# Editing a minibinder against a bacterial methylated-DNA–protein-cysteine methyltransferase

The starting design is a 64-residue minibinder whose two helices, joined by a loop, lie against a bacterial methylated-DNA–protein-cysteine methyltransferase. All structures and outcomes here are computed, not measured.

Target sequence: MQSALEPHIAVRRRNPGTKGGHHSRCLRPLETPLGAMLAGASDEGLGLLAFADQPNLESLLARLARDMGGGFERGDHPILDQLQIELEEYFNGPRKAFEVPLQLRGSDFQRAVWHGLAEIPWGQTESYGALAARVGFPGASRAVGSANGDNRLAIVLPCHRVLRADGGLSGYAGGVWRKRRLLELEQDRA

Starting binder: DERRRRREENEEFVDELFEFLLEMFLRHRRRRGPDGPDGDPPSVFEFVPHLARIVKFLKKFLRA

Backbone model:
């Protein structure tokens, strides 16, 4: 087990030569086949990708303001440009995994769950209980559900791939209809 | 002065974000239609107050 350092989807190092100025912390609206989203990034990675109508958006923004030390500003950012391309490839073509750098901050439990989400392959699903056991917290399926609800990076961290043991969808911050659509998309291309 | 210019830029950004998100929401509704009983998107009357809260939060946040 890694005792230190960066998990494969965790916070990336700051890009050299870029400071926390206007160009390094940006918010951008994105249009997707599933509706409008808000994306936020810094030099350390993508920190927000959420549906504009999801009820918890304000709380996610508040949490990100704390985590990123000064919040987001208007502007272009290469990570958001990369995200837009990768999302287009995901919805329209061959992309099954995201390469955009991620900045994830949260409790030790939240990060364990979020890293576990990233390992669920495209086109596959996992139960809440199985995920809980796999990330080291057997019996914590309800708490895994809560961490999934606090997911900062819809689609890119695939909480839509986590189902009840009976195959039921349970919930999704962007609405169950979006969870169903994402699962259908990933089955049609299998 | 620089503070005034920065405040004006932040206000413009938030206003543009509001317009973009609202426009994208309305465009998505026109293209999709209802998704059935469990999948209907929020109405304009639900989304506009939600977006207003996000805008209000962002205005406070950008001043900090």
């Amino acid at each position: 087990m890694q005792s230190a350092l960066e998990p494969h989807i965790a916070v990336r190092r700051r890009n050299p030569g870029t400071k926390g100025g206007h160009h390094s912390r940006c918010l951008r609206p994105l249009e997707t086949p599933l509706g409008a989203m808000l994306a936020g990034a810094s030099d350390e990675g993508l920190g927000l990708l959420a549906f504009a109508d999801q009820p918890n958006l304000e709380s996610l923004l508040a949490r990100l303001a704390r985590d990123m030390g000064g919040g987001f500003e208007r502007g272009d950012h290469p990570i958001l440009d990369q995200l837009q391309i990768e999302l287009e490839e995901y919805f329209n073509g061959p992309r099954k995994a995201f390469e955009v750098p991620l900045q994830l901050r949260g409790s030790d439990f939240q990060r364990a769950v979020w890293h576990g989400l990233a390992e669920i392959p495209w086109g596959q699903t996992e139960s809440y209980g199985a995920l809980a056991a796999r990330v080291g917290f057997p019996g914590a399926s309800r708490a895994v559900g809560s961490a999934n609800g606090d997911n900062r990076l819809a689609i890119v961290l695939p909480c839509h791939r986590v189902l009840r043991a009976d195959g039921g969808l349970s919930g999704y911050a962007g609405g169950v209809w979006r969870k169903r659509r994402l699962l259908e998309l990933e089955q049609d291309r299998a | 002065d620089e503070r005034r210019r920065r405040r004006e830029e932040n206000e413009e950004f938030v206003d543009e974000l509001f317009e973009f998100l609202l426009e994208m929401f309305l465009r998505h509704r026109r293209r999709r239609g209802p998704d059935g009983p469990d999948g209907d998107p929020p109405s304009v009357f639900e989304f506009v107050p939600h977006l207003a809260r996000i805008v209000k939060f962002l205005k406070k946040f950008l001043r900090a």

The binder's first helix follows the target strand around P29 and reaches the target's W177. Its second helix rests on the target's A52–D53 loop and the helix carrying L61. Each candidate is built from, and compared with, the parent sequence, meaning the best design so far. Edits always name binder residues.

## F20R

Binder F20 rests on target P29. Is the F20R candidate predicted to hold the target more tightly?

Seemingly yes, and the edit is kept. Arginine still lies against P29, while binder L58 and F61 gain contact with target F72. Its long stem may preserve the packing while its charged tip suits water better than a ring does.

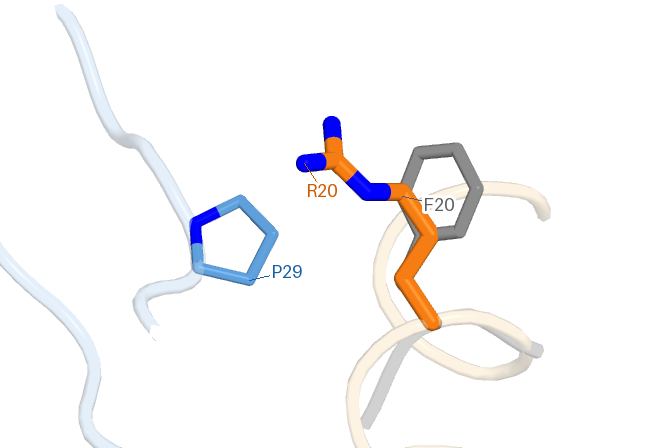
F20R beside target P29, with the old side chain in gray, the new one in orange and target residues in blue. The close-ups each come from a single predicted structure, whose polar contacts are dashed; the text follows the consensus of the predictions, so the two can differ.

## M24Q + F61L

Binder M24 touches target P29, L30, E31 and A36, and binder F61 touches target A65 and F72. Should this pair be expected to raise affinity, lower it or leave it alone?

Predicted affinity falls, so the parent sequence stays. Glutamine retains only E31, whereas leucine keeps both partners. Lost nonpolar packing at position 24 is the likelier cause, though neither edit is tested alone.

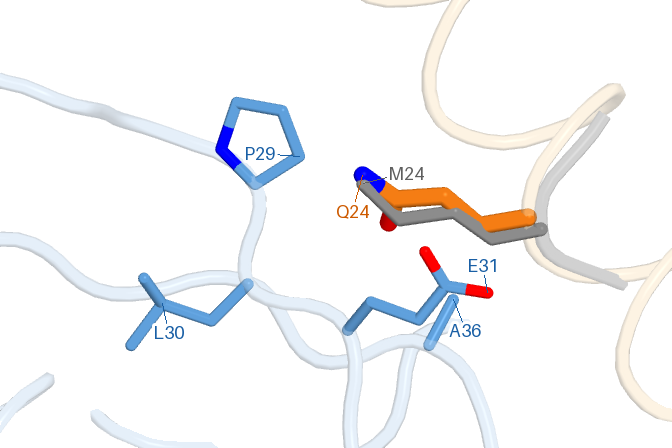
M24Q with target P29, L30, E31 and A36.

## D38K + A64K

Binder D38 lies against target W177 and forms a salt bridge with target R180, while binder A64 has no steady partner. Do these edits improve predicted affinity?

No, it is about equal, and they are dropped. Neither lysine makes lasting contact, which suggests that the salt bridge contributes little.

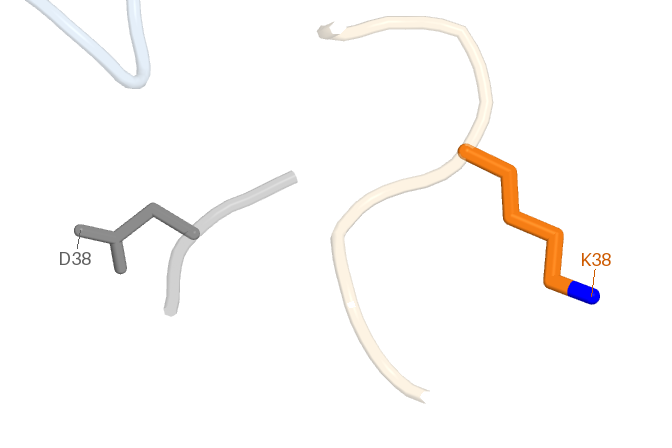
D38K, with the old binder laid onto the new pose and no target residue near enough to draw.

## F57H + L58M

Binder F57 meets target E58, L61 and A62, and binder L58 meets target L27, L61 and F72. Is this candidate modelled as a stronger binder than the parent sequence?

No, it is modelled as weaker and is discarded. Histidine only grazes E58 and A62, and methionine keeps just L61. Thinner coverage of this largely nonpolar patch is a plausible reason, with either edit possibly responsible.

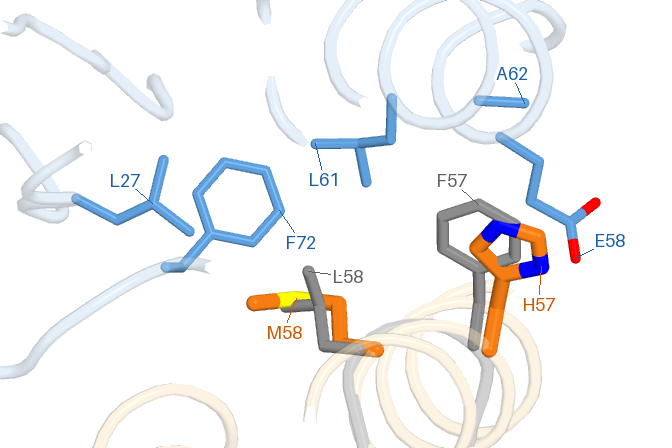
F57H and L58M with target L27, E58, L61, A62 and F72.

## L21Y + H50F

Binder L21 sits on target P29. Binder H50 hydrogen-bonds to the backbone of target A52 and leans on target D53. Is complex formation predicted to be favored or disfavored by these edits?

It is strongly disfavored, and the parent sequence stands. The candidate cannot be placed reliably on the target, so contacts offer no explanation. Tyrosine adds bulk and phenylalanine cannot make histidine's hydrogen bond, so either could matter.

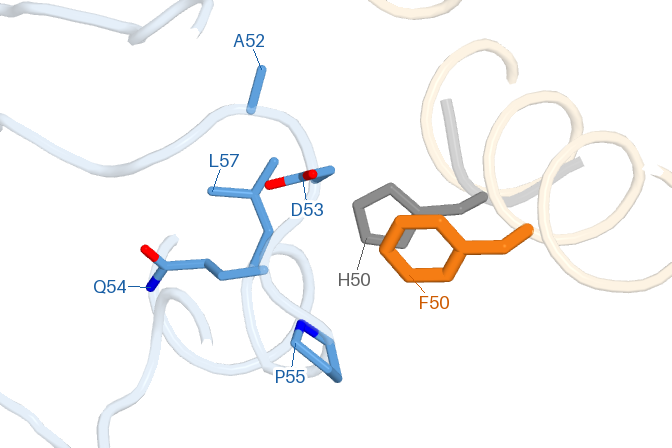
H50F with target A52, D53, Q54, P55 and L57.

## L21M + D38N

Binder L21 contacts target P29, and binder D38 contacts target W177 and R180. Is the predicted grip tighter with both replaced?

Seemingly not; it loosens greatly, and both edits are dropped. Methionine extends to target L38 and A52, asparagine merely brushes its partners, and binder L58 loses target L61. Since lysine at position 38 was tolerated, suspicion falls on position 21.

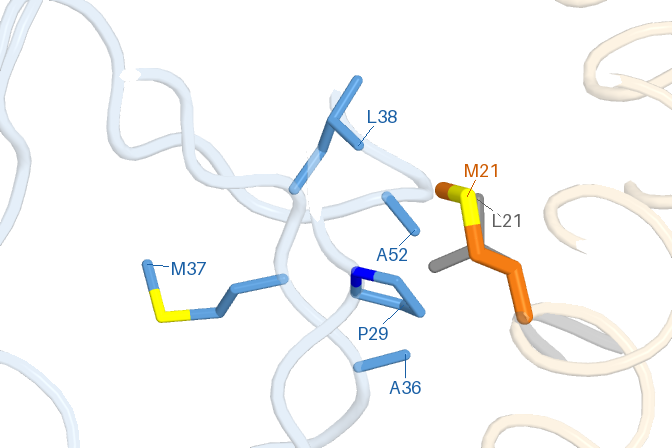
L21M with target P29, A36, M37, L38 and A52.

## L21F

Here only binder L21, resting on target P29, changes. Does the edit enhance predicted affinity, reduce it or make no difference?

It reduces it sharply and is not kept. Phenylalanine touches target P29, A36, M37, L38 and A52, but binder I54 and L58 both lose target L61, and binder L58 also loses target L27. The ring seems to gain its contacts by unseating the second helix.

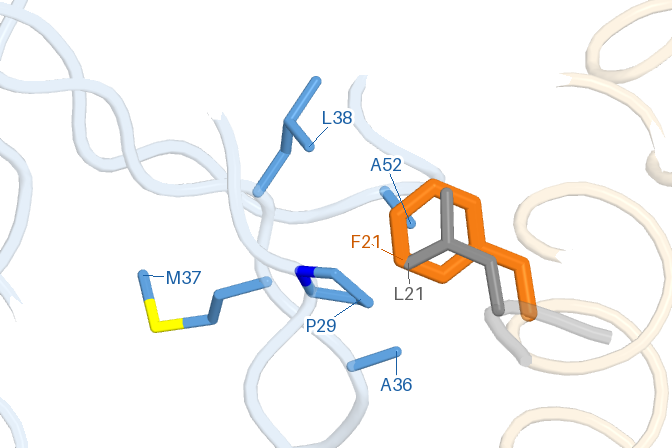
L21F with target P29, A36, M37, L38 and A52.

## H28F + P41L

Binder H28 lies on target L34, G35 and W177 and hydrogen-bonds to the backbone of target P33. Binder P41 has no lasting contact. Does this pair give better predicted affinity?

Yes, and both edits join the parent sequence. Phenylalanine gives up the hydrogen bond but keeps the packing, and leucine reaches W177. More nonpolar surface around the tryptophan probably helps, though the credit cannot be divided.

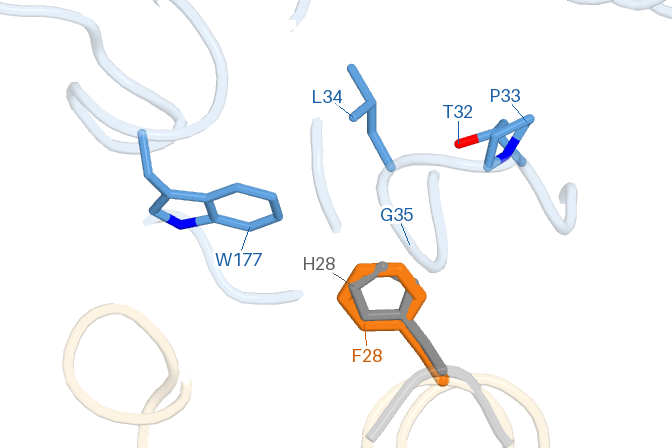
H28F with target T32, P33, L34, G35 and W177.

## R31K + P37L

Binder R31 forms a salt bridge with target E31, while binder P37 has no regular partner. Is this candidate expected to bind more strongly?

No, the prediction is roughly equivalent, so the parent sequence stays. Neither new side chain holds a steady contact, suggesting that this salt bridge is also dispensable.

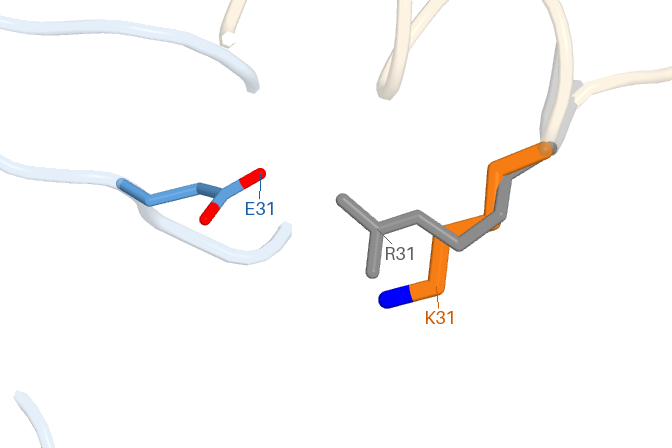
R31K with target E31.

## L21W

Tryptophan replaces binder L21, which lies against target P29. Does the prediction favor or disfavor complex formation?

It disfavors it heavily, and leucine stays. Tryptophan touches target A36, L38 and A52 instead of P29. Binder F13, L17 and R20 lose target L27, L38 and P29 respectively, so the large ring probably displaces the first helix.

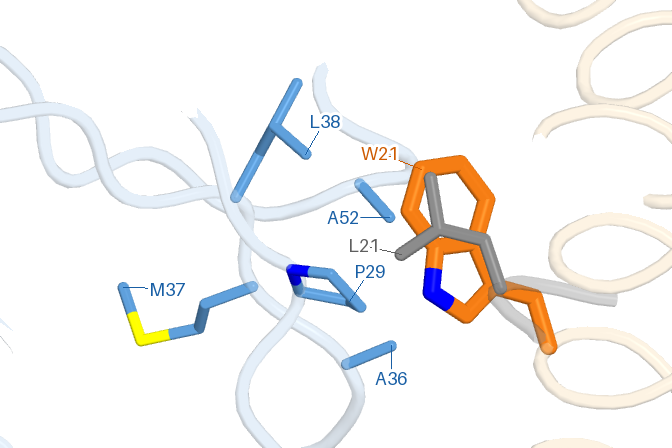
L21W with target P29, A36, M37, L38 and A52.

## N10Q + F47Y

Binder N10 grazes target R74, and binder F47 covers target A52 and D53. Is this candidate predicted to hold on more tightly?

Seemingly not; its grip stays similar, and the edits are dropped. Glutamine brushes target F72 and tyrosine keeps D53. Both are conservative changes that apparently disturb little.

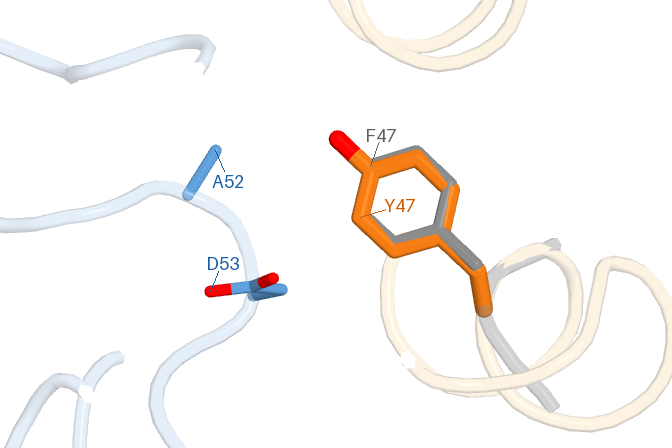
F47Y with target A52 and D53.

## D40Q

Binder D40 rests against target W177. Is D40Q predicted to be affinity-enhancing, affinity-reducing or neutral?

It comes out about neutral and is not kept. Glutamine only skims W177, so neither the charge nor close packing seems important here.

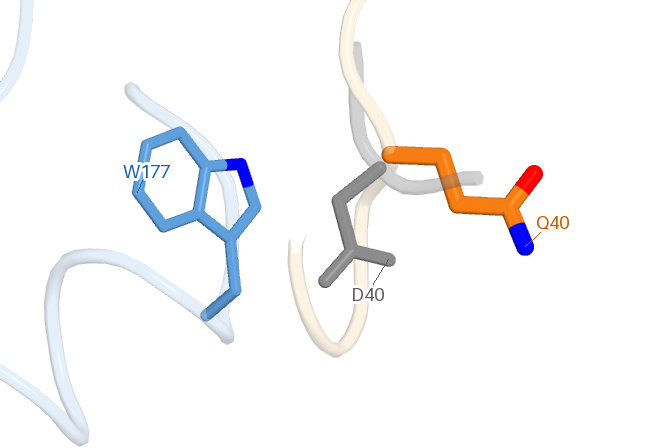
D40Q with target W177.

## I54V + F57V

Binder I54 touches target L57, E58 and L61, and binder F57 now touches target L61 and A62. Do two valines give better predicted affinity?

Yes, and both are carried forward. Binder V54 loses target L61, binder V57 retains both partners and adds target E58, and binder F61 gains target R66. Smaller nonpolar side chains may let the helices settle together, although neither edit is isolated.

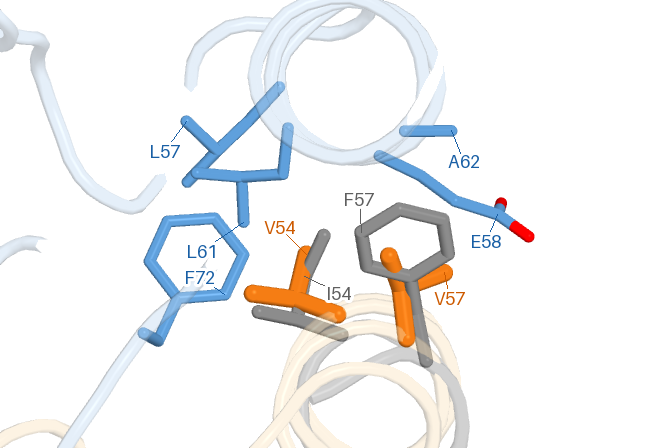
I54V and F57V with target L57, E58, L61, A62 and F72.

## L17I + D40L

Binder L17 contacts target P29 and L38, and binder D40 contacts target W177. Is this candidate a stronger predicted binder?

No, it is about equivalent, leaving the parent sequence unchanged. Isoleucine loses target L38, while the new leucine packs against W177 and makes a backbone hydrogen bond to it. These small gains and losses may cancel.

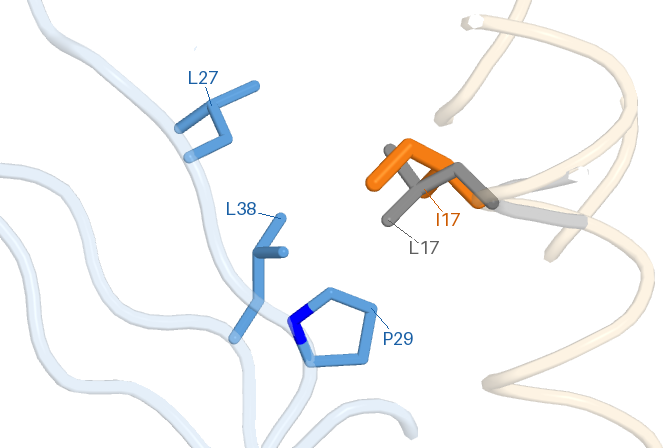
L17I with target L27, P29 and L38.

## R20K + L21Q

Binder R20 and L21 both lie on target P29. Is complex formation expected to be favored or disfavored by replacing them?

It is strongly disfavored in the model, and neither edit is kept. The binder shifts: lysine forms a salt bridge with target E31, and glutamine hydrogen-bonds to target D53 and the backbone of target A36. Binder positions 17, 20, 21 and 24 all leave P29, and the new polar bonds apparently cannot replace that packing.

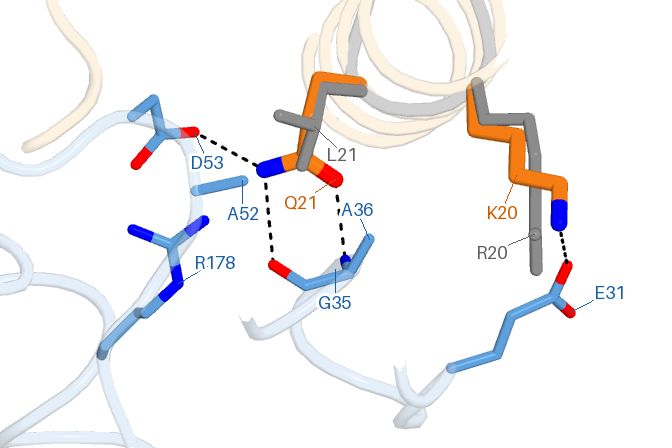
R20K and L21Q with target E31, G35, A36, A52, D53 and R178, the old binder laid onto the new pose.

## What this target wants from a binder

The best design overall carries F20R, H28F + P41L and I54V + F57V. It is predicted to bind far better than the starting design, with a confidently modelled interface.

Final binder: DERRRRREENEEFVDELFERLLEMFLRFRRRRGPDGPDGDLPSVFEFVPHLARVVKVLKKFLRA

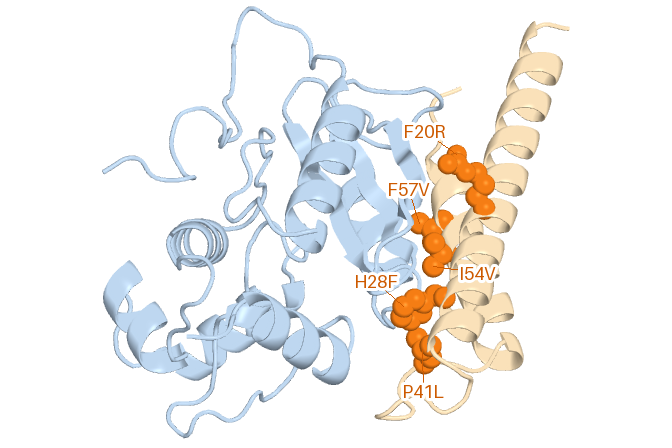
The final complex, with the target in pale blue, the binder in pale orange and side chains that differ from the start as orange spheres.

The predictions favor close packing over target P29 by binder L17, R20, L21 and M24. Position 21 appears to need leucine: every candidate replacing it fares far worse, including those with phenylalanine or tryptophan alone. Replacements that reach toward target A52 seem to unsettle neighboring contacts. Position 24 probably needs a nonpolar side chain, whereas position 20 does better with arginine than phenylalanine.

Near target W177, the predictions favor binder F28 together with L41, although the leucine's contact does not persist in the final model. Along the target's L61 helix, they favor small nonpolar residues at binder positions 54 and 57, with binder L58 and F61 reaching target F72. Binder H50 keeps its hydrogen bond to target A52, but its value is not tested alone.

Binder positions 10, 31, 37, 38, 40, 47 and 64 appear tolerant, and the salt bridges from 31 and 38 seem optional. The changes to avoid are longer or bulkier side chains at position 21 and, less certainly, polar substitutions that thin the packing at 24 or 57.